The surface covered by this binder centred on an exposed, largely hydrophobic β-strand of the target, an isochorismatase family protein from Lactobacillales. Around that strand lay nonpolar patches formed by helices and loops, along with the target's extended N-terminal tail. Everything said here about structure and binding comes from computational prediction, not from measurement.

The target sequence was: ENTIITSPHKIFGPESNDLALQLRKNGIDTVILAGMNANLCVDSHLRELVESGFHVHVAADATGAPGQEAYDAAITNFGFVADRTMSTAEVLEEL

The starting design, a 63-residue minibinder, was: PIIDRNMEREMKKVEADKRSDDELGDEEREMRHQMKRIIRFMKLAAKLFAKNPKRITVVFVYN

The predicted pose of the binder on its target:
């Protein structure tokens, strides 16, 4: 299997885990984010990875949040920060 | 793809949870449905990356 498991981030962002190391070591310059919660750790990872120099997209329908209000707020913020907000169908087609 | 250990742990919990939707509260059921959708995407992405290594990957996170 070519899946990499990183150590857990401690609160919201990747500062305390080995994600950036794994990305750089594997020559990754573009990240598609997914996971939960969209308004919390997904948002924090997005911002920190963008600040660290990666191209970052979010697979919006592969994110989740507790309730529509939190989800919609996260999607709005993705639009300001991410290179693209994508559907999972778009991701699968473009890979 | 890259998976955060928190996500790996949560995925295992969700896949092991055999309770029917009727046994869950509304919020818990919705969160489980959202996580199952994410898990399905993760499995598909893993197959695609096995075929086409590139400078791009999907990263799955959870808190």
């Amino acid at each position: 299997e070519n899946t990499i498991i990183t150590s857990p981030h401690k609160i919201f962002g990747p500062e305390s885990n080995d994600l950036a190391l794994q990305l750089r070591k594997n020559g990754i310059d573009t990240v598609i984010l997914a996971g939960m919660n969209a308004n919390l750790c997904v948002d924090s990872h997005l911002r920190e990875l963008v600040e660290s120099g990666f191209h970052v997209h979010v697979a919006a329908d592969a994110t989740g949040a507790p309730g529509q209000e939190a989800y919609d707020a996260a999607i709005t913020n993705f639009g300001f920060v991410a290179d693209r907000t994508m559907s999972t169908a778009e991701v699968l087609e473009e890979l | 793809p890259i998976i955060d250990r928190n996500m790996e742990r949560e995925m295992k919990k969700v896949e092991a949870d055999k309770r029917s939707d009727d046994e869950l509260g509304d919020e818990e059921r919705e969160m489980r449905h959202q996580m199952k959708r994410i898990i399905r995407f993760m499995k598909l992405a893993a197959k695609l990356f096995a075929k086409n290594p590139k400078r791009i990957t999907v990263v799955f996170v959870y808190n």

The binder's C-terminal segment, Arg55 to Asn63, paired with the target strand through backbone hydrogen bonds. Its second helix laid Ile38 and Phe41 against the neighbouring nonpolar surface, while its first few residues ran alongside the target's tail. Each candidate was made from the running best, initially this design, and compared with it.

My read on I3L with R5E was that predicted affinity probably did not change. Binder Leu3 lay against target Thr3 and Ile5 as isoleucine had, and Glu5 kept the arginine's contacts with target Ile5 and Pro8 while losing Ser7. Both retained their backbone hydrogen bonds to the tail, which may explain the tolerance. The starting design remained the running best.

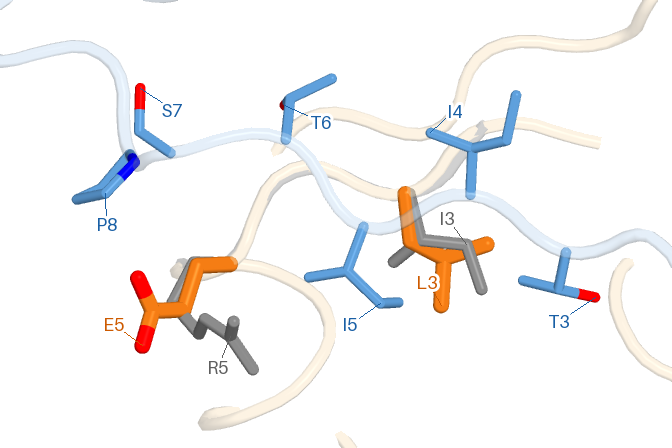
I3L and R5E beside target Thr3 through Pro8, with old side chains in gray, new ones in orange and target residues in blue. Throughout, dashed lines are the polar contacts of just the one model drawn; the text follows the consensus of the predictions, so the two can differ.

I3L with M42Y improved predicted affinity for the target. Binder Met42, on the second helix, had made no lasting contact, whereas tyrosine reached target Thr3, resting against it and forming a hydrogen bond. Leu3 again behaved like isoleucine. The tyrosine was thus a plausible source of the gain, although it was not tested alone. Both mutations were carried forward.

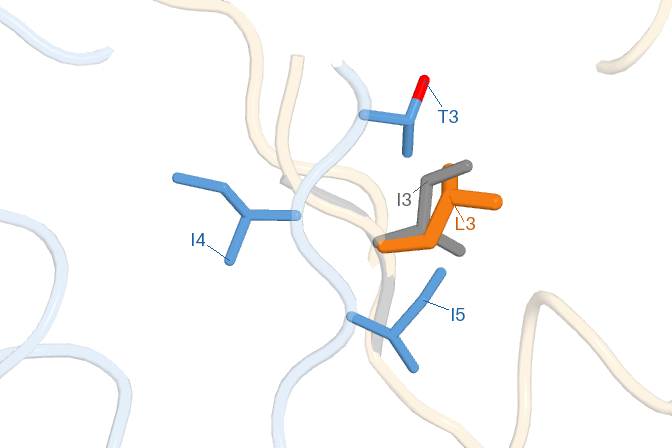
I3L beside target Thr3, Ile4 and Ile5.

The binding prediction for L3F was a loss. Phenylalanine kept the leucine's contacts with target Thr3 and Ile5 and the same backbone pairing, while binder Met7 lost touch with target Gly35. A bulky ring may have suited this site less well than leucine or isoleucine, but the local contacts did not show why.

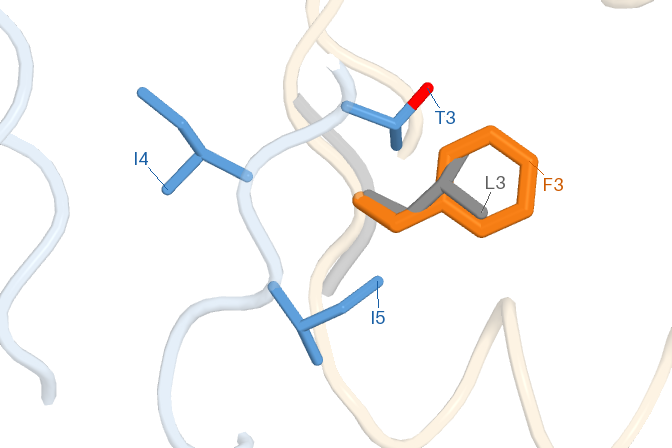
L3F beside target Thr3, Ile4 and Ile5.

I read Y42E with L44F as a probable loss in predicted affinity. Binder Glu42 only grazed target Thr3, giving up the tyrosine's hydrogen bond and packing, while Phe44 sat against target Leu92 as leucine had. Either the looser hold on the tail or the larger side chain at position 44 could have been responsible.

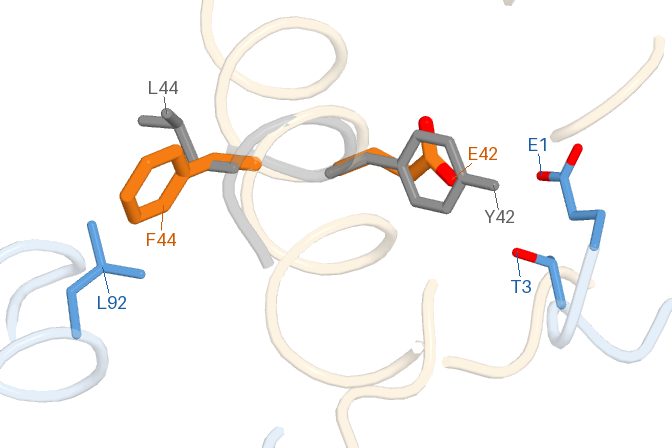
Y42E and L44F with target Glu1, Thr3 and Leu92.

D4K greatly weakened predicted affinity. Binder Asp4 had hydrogen-bonded to both the backbone and side chain of target His9, and lysine found no stable partner. Nearby, binder Pro1 lost its backbone bond to target Ile4, and binder Ile2 left target Leu19 and Leu23. Replacing a short hydrogen-bond acceptor with a long, positive donor apparently unsettled the binder's N-terminal segment.

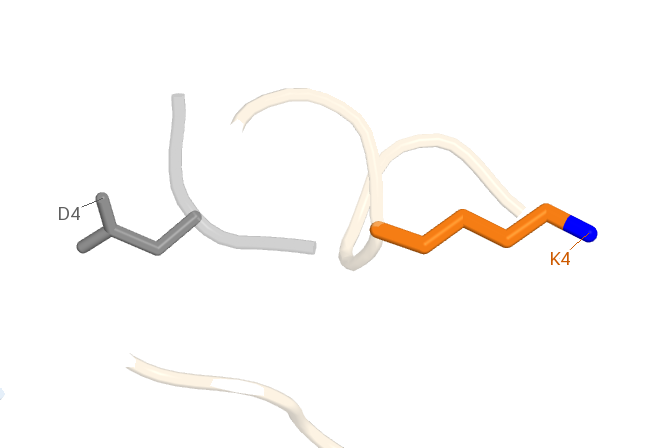
D4K, with the old binder laid onto the new pose and no target residue close enough to draw.

For A46S, the computed verdict on binding was no change. Binder Ala46 had only brushed target Glu1, and serine likewise brushed target Thr3. At this edge of the interface, the added hydroxyl seemed to have little to engage. The running best still carried just I3L and M42Y.

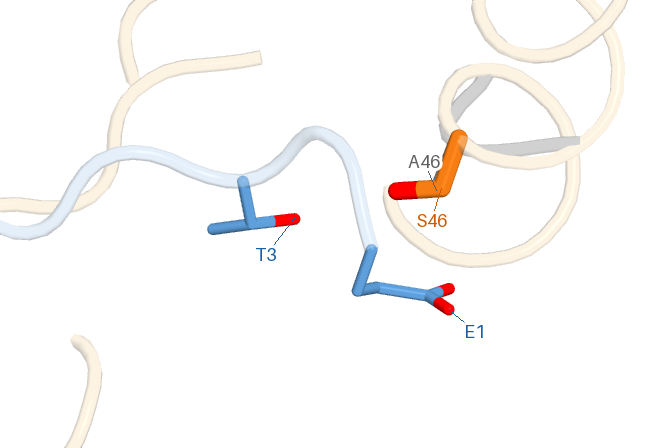
A46S near target Glu1 and Thr3.

My reading of F60Y was that it probably made no real difference to predicted binding. Either ring, projecting from the binder's strand, rested on target Ala34, and the hydroxyl added no hydrogen bond to the target. Binder Ile38 lost target Thr63 and binder Phe41 lost target Ala34, without evident cost.

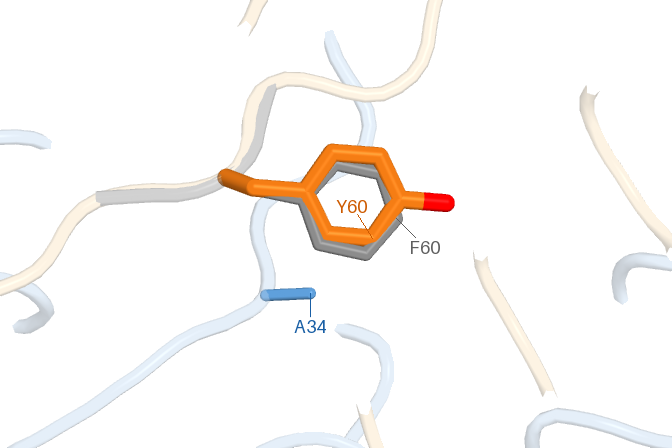
F60Y beside target Ala34.

N52Q left predicted affinity about where it was. Position 52 sat in the binder loop between the second helix and the strand, and neither amide held a steady contact with the target. Lengthening such a side chain by a methylene would be expected to matter little.

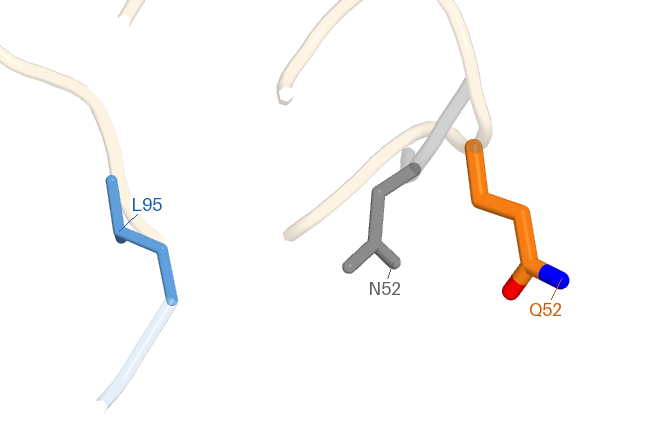
N52Q with target Leu95.

The binding call for P1M with F41Y was a predicted loss. Binder Met1 preserved the backbone bond to target Ile4. Binder Phe41 had occupied a pocket lined by target Ala34, Ala59, Ala62, Thr88, Val91 and Leu92, and tyrosine kept all of these except Val91. A hydroxyl may be costly to bury in so nonpolar a site, but binder Ile2 and Leu3 also lost some packing on the tail, so neither mutation could be singled out.

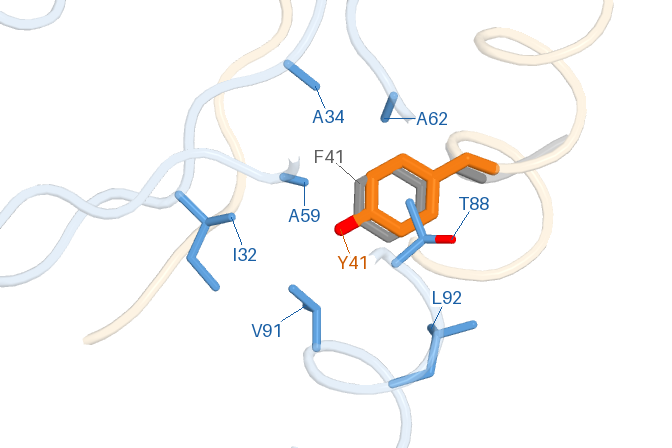
F41Y among target Ile32, Ala34, Ala59, Ala62, Thr88, Val91 and Leu92.

As I read it, Y42K with F60Y probably left modelled affinity unchanged. Binder Lys42 gave up the tyrosine's hold on target Thr3, and Tyr60 stayed on target Ala34. Binder Pro1 gained packing against target Glu1 and Thr3, which may have compensated. Tyr42 was evidently dispensable in this combination, though it remained in the running best.

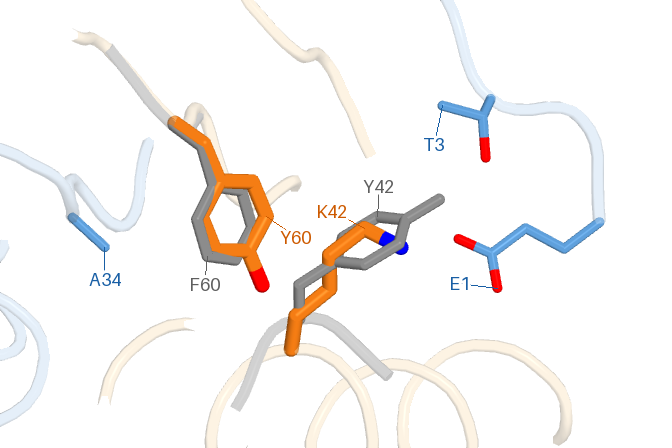
Y42K and F60Y with target Glu1, Thr3 and Ala34.

E8L with Y42Q weakened computed affinity. Binder Leu8, in the first helix, lay on target Ile5 as glutamate had, while Gln42 scarcely reached target Thr3. Binder Asp4 and Asn63 also lost contacts with target His9. Because lysine had been tolerated at position 42, removal of the tyrosine was an incomplete explanation, and E8L may have contributed.

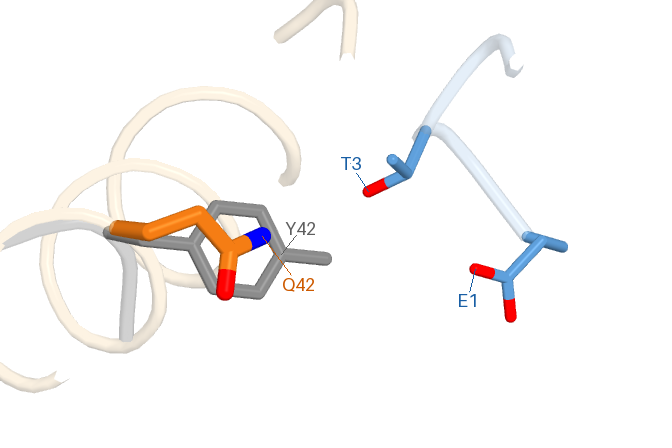
Y42Q near target Glu1 and Thr3.

The prediction for E8Q was no change in binding. Glutamine is close to glutamate in size and shape, and it leaned on target Ile5 in the same way. This suggested that the negative charge at binder position 8 mattered little.

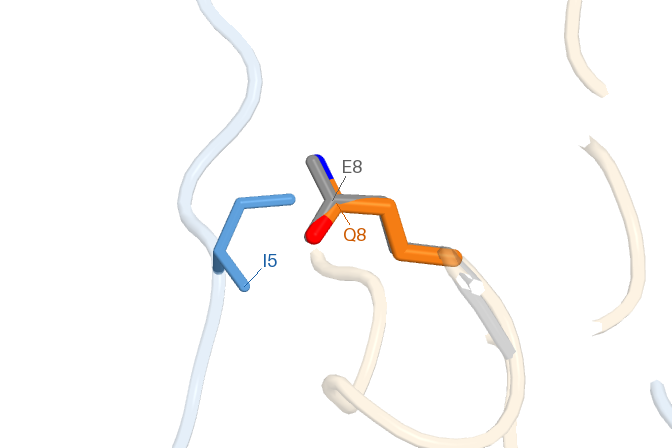
E8Q beside target Ile5.

My read on V59I was that predicted affinity probably stayed the same. Binder Ile59 kept the strand's backbone bonds to target Ile32 and Ala34 and its packing against target Leu19, Val31 and Leu33, and it also reached Leu23. This hydrophobic patch seemed to have room for an extra carbon, but contacts slipped elsewhere, and the mutation was not kept.

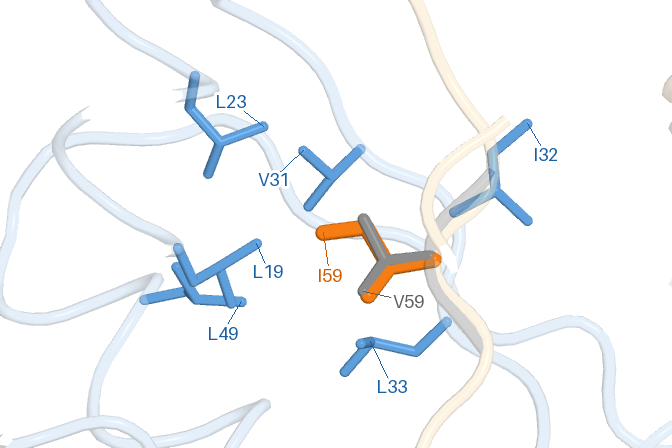
V59I among target Leu19, Leu23, Val31, Ile32, Leu33 and Leu49.

L48K left modelled affinity essentially as it was. Binder Leu48 had rested on target Leu92. Lysine kept that contact, touched target Leu95 and hydrogen-bonded to the Leu92 backbone. Its long hydrocarbon stem can stand in for leucine, and the cost of partly desolvating its charge may have offset the new bond. Leucine stayed.

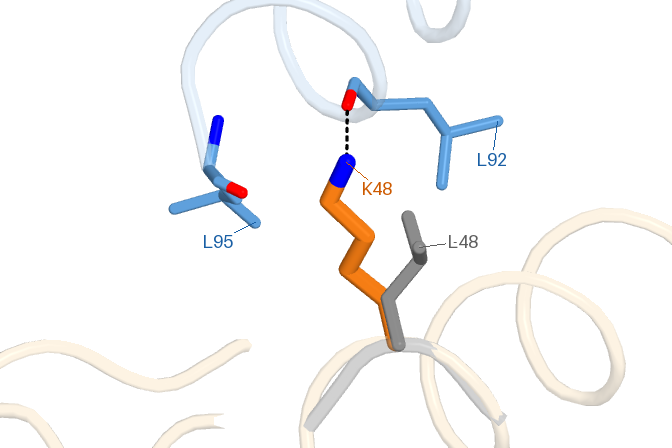
L48K beside target Leu92 and Leu95.

The binding call for M7F was a predicted gain. Binder Met7, in the first helix, had packed against target Gly35, yet phenylalanine only skimmed it, so direct contact did not explain the result. Elsewhere, binder Asp4 traded its hydrogen bond to the target His9 side chain for one to Asn17, binder Met31 reached target Pro66, and binder Asn63 bonded to the backbone of target Asn37. The ring may have altered how the binder settled. M7F joined the running best.

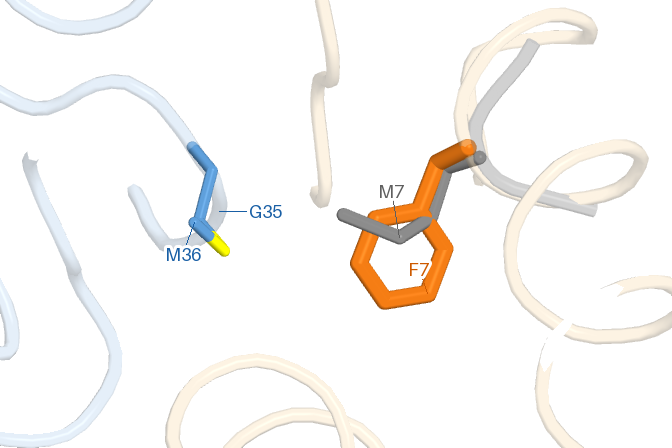
M7F near target Gly35 and Met36.

I read E27I with R37F as a large loss in predicted affinity. Binder position 27 had no lasting target contact with either side chain. Binder Arg37 had hydrogen-bonded to the backbone of target Asp61 and Thr63, which a phenyl ring cannot do, and Phe37 instead lay against target Met36, Ala62, Thr63 and Gly64. The binder shifted, losing contacts at its N-terminus. The arginine's bonds may have fixed the helix in place, although E27I could not be ruled out.

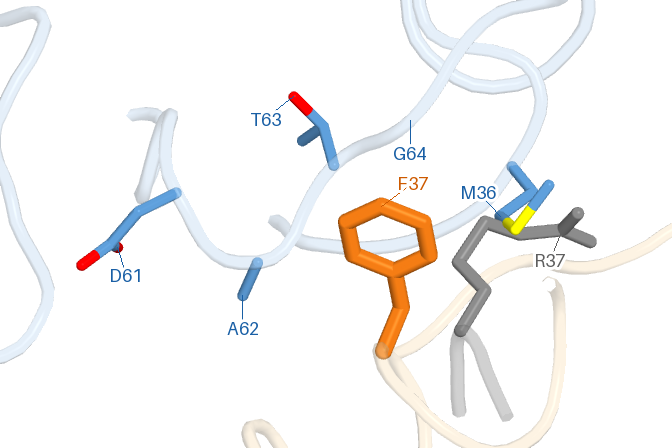
R37F near target Met36 and Asp61 through Gly64, with the old binder laid onto the new pose.

F49E raised predicted affinity. In the running best, binder Phe49 had no steady hold on the target, whereas glutamate lay against target Leu95. Binder Leu48 also reached Leu95, and binder Lys54 hydrogen-bonded to the backbone of target Glu94. Exchanging an idle ring for a flexible, polar side chain may have let this region settle against the target's C-terminus. F49E was carried forward.

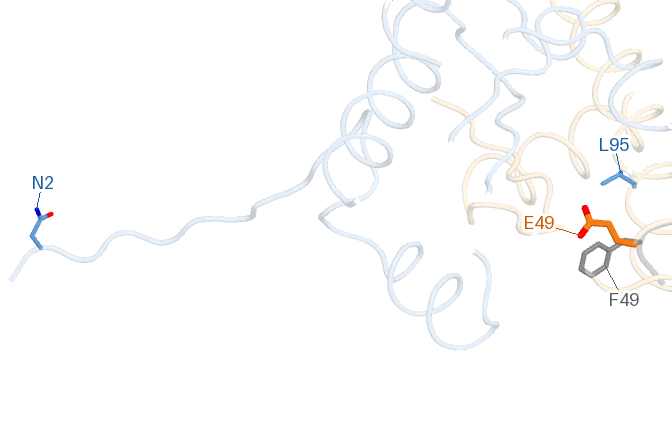
F49E with target Asn2 and Leu95.

For F60V, the computed verdict on binding was no change. Binder Val60 touched target Ala34 just as phenylalanine had, so that contact did not require a ring. Valine also suits β-strands, which may have helped make up for its smaller size. The running best kept Phe60.

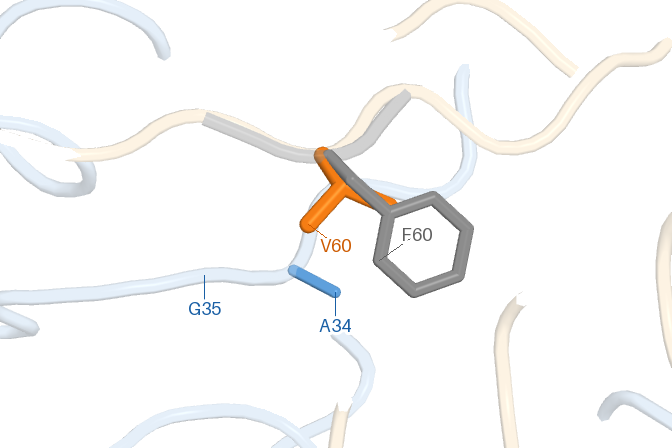
F60V beside target Ala34 and Gly35.

My reading of M31L with L48M was that it probably made no real difference to predicted binding. Binder Leu31 kept target Pro66 but lost Met36 and Ala65, while binder Met48 kept target Leu95 but lost Leu92. These positions, at opposite ends of the helix's contact face, appeared to tolerate thinner packing. Neither mutation was kept.

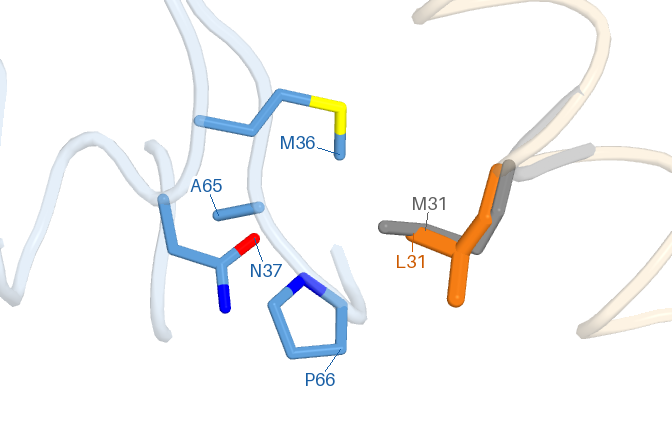
M31L near target Met36, Asn37, Ala65 and Pro66.

The best design overall carried I3L, M7F, M42Y and F49E. It ranked far above the start in predicted binding, and its interface was modelled with confidence.

Its sequence was: PILDRNFEREMKKVEADKRSDDELGDEEREMRHQMKRIIRFYKLAAKLEAKNPKRITVVFVYN

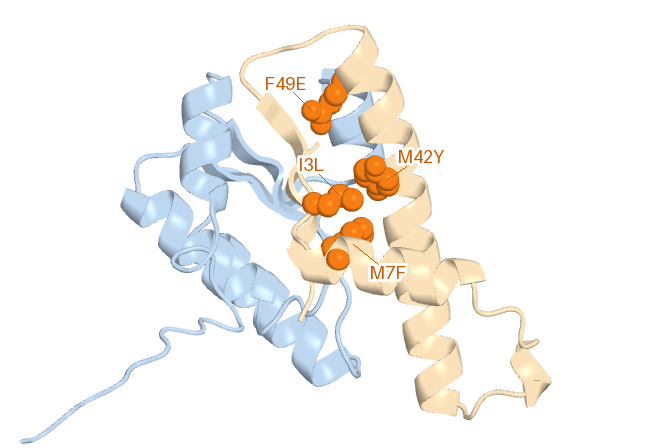
The whole final complex, with the target in pale blue, the binder in pale orange and side chains that differ from the start as orange spheres.

Taken together, the predictions favored a binder whose strand paired with the target backbone from Asp29 to Met36, with hydrophobic side chains at binder positions 56 and 58 to 61 and a salt bridge from binder Arg55 to target Asp29. Much of that strand was never varied, but position 59 accepted valine or isoleucine, and position 60 accepted valine or an aromatic ring. On the second helix, the favored designs kept Ile38 against target Met36, Phe41 in its nonpolar pocket, and Arg37 donating hydrogen bonds to the target backbone at Asp61 and Thr63.

Around that core, the predictions favored an aliphatic residue at binder position 3, aspartate at 4, phenylalanine at 7 and glutamate at 49, with tyrosine a reasonable but replaceable choice at 42. They argued against phenylalanine at 3 and strongly against lysine at 4. With less certainty, because those mutations came in pairs, they also argued against adding a hydroxyl to Phe41 or trading the hydrogen bonds of Arg37 for hydrophobic bulk.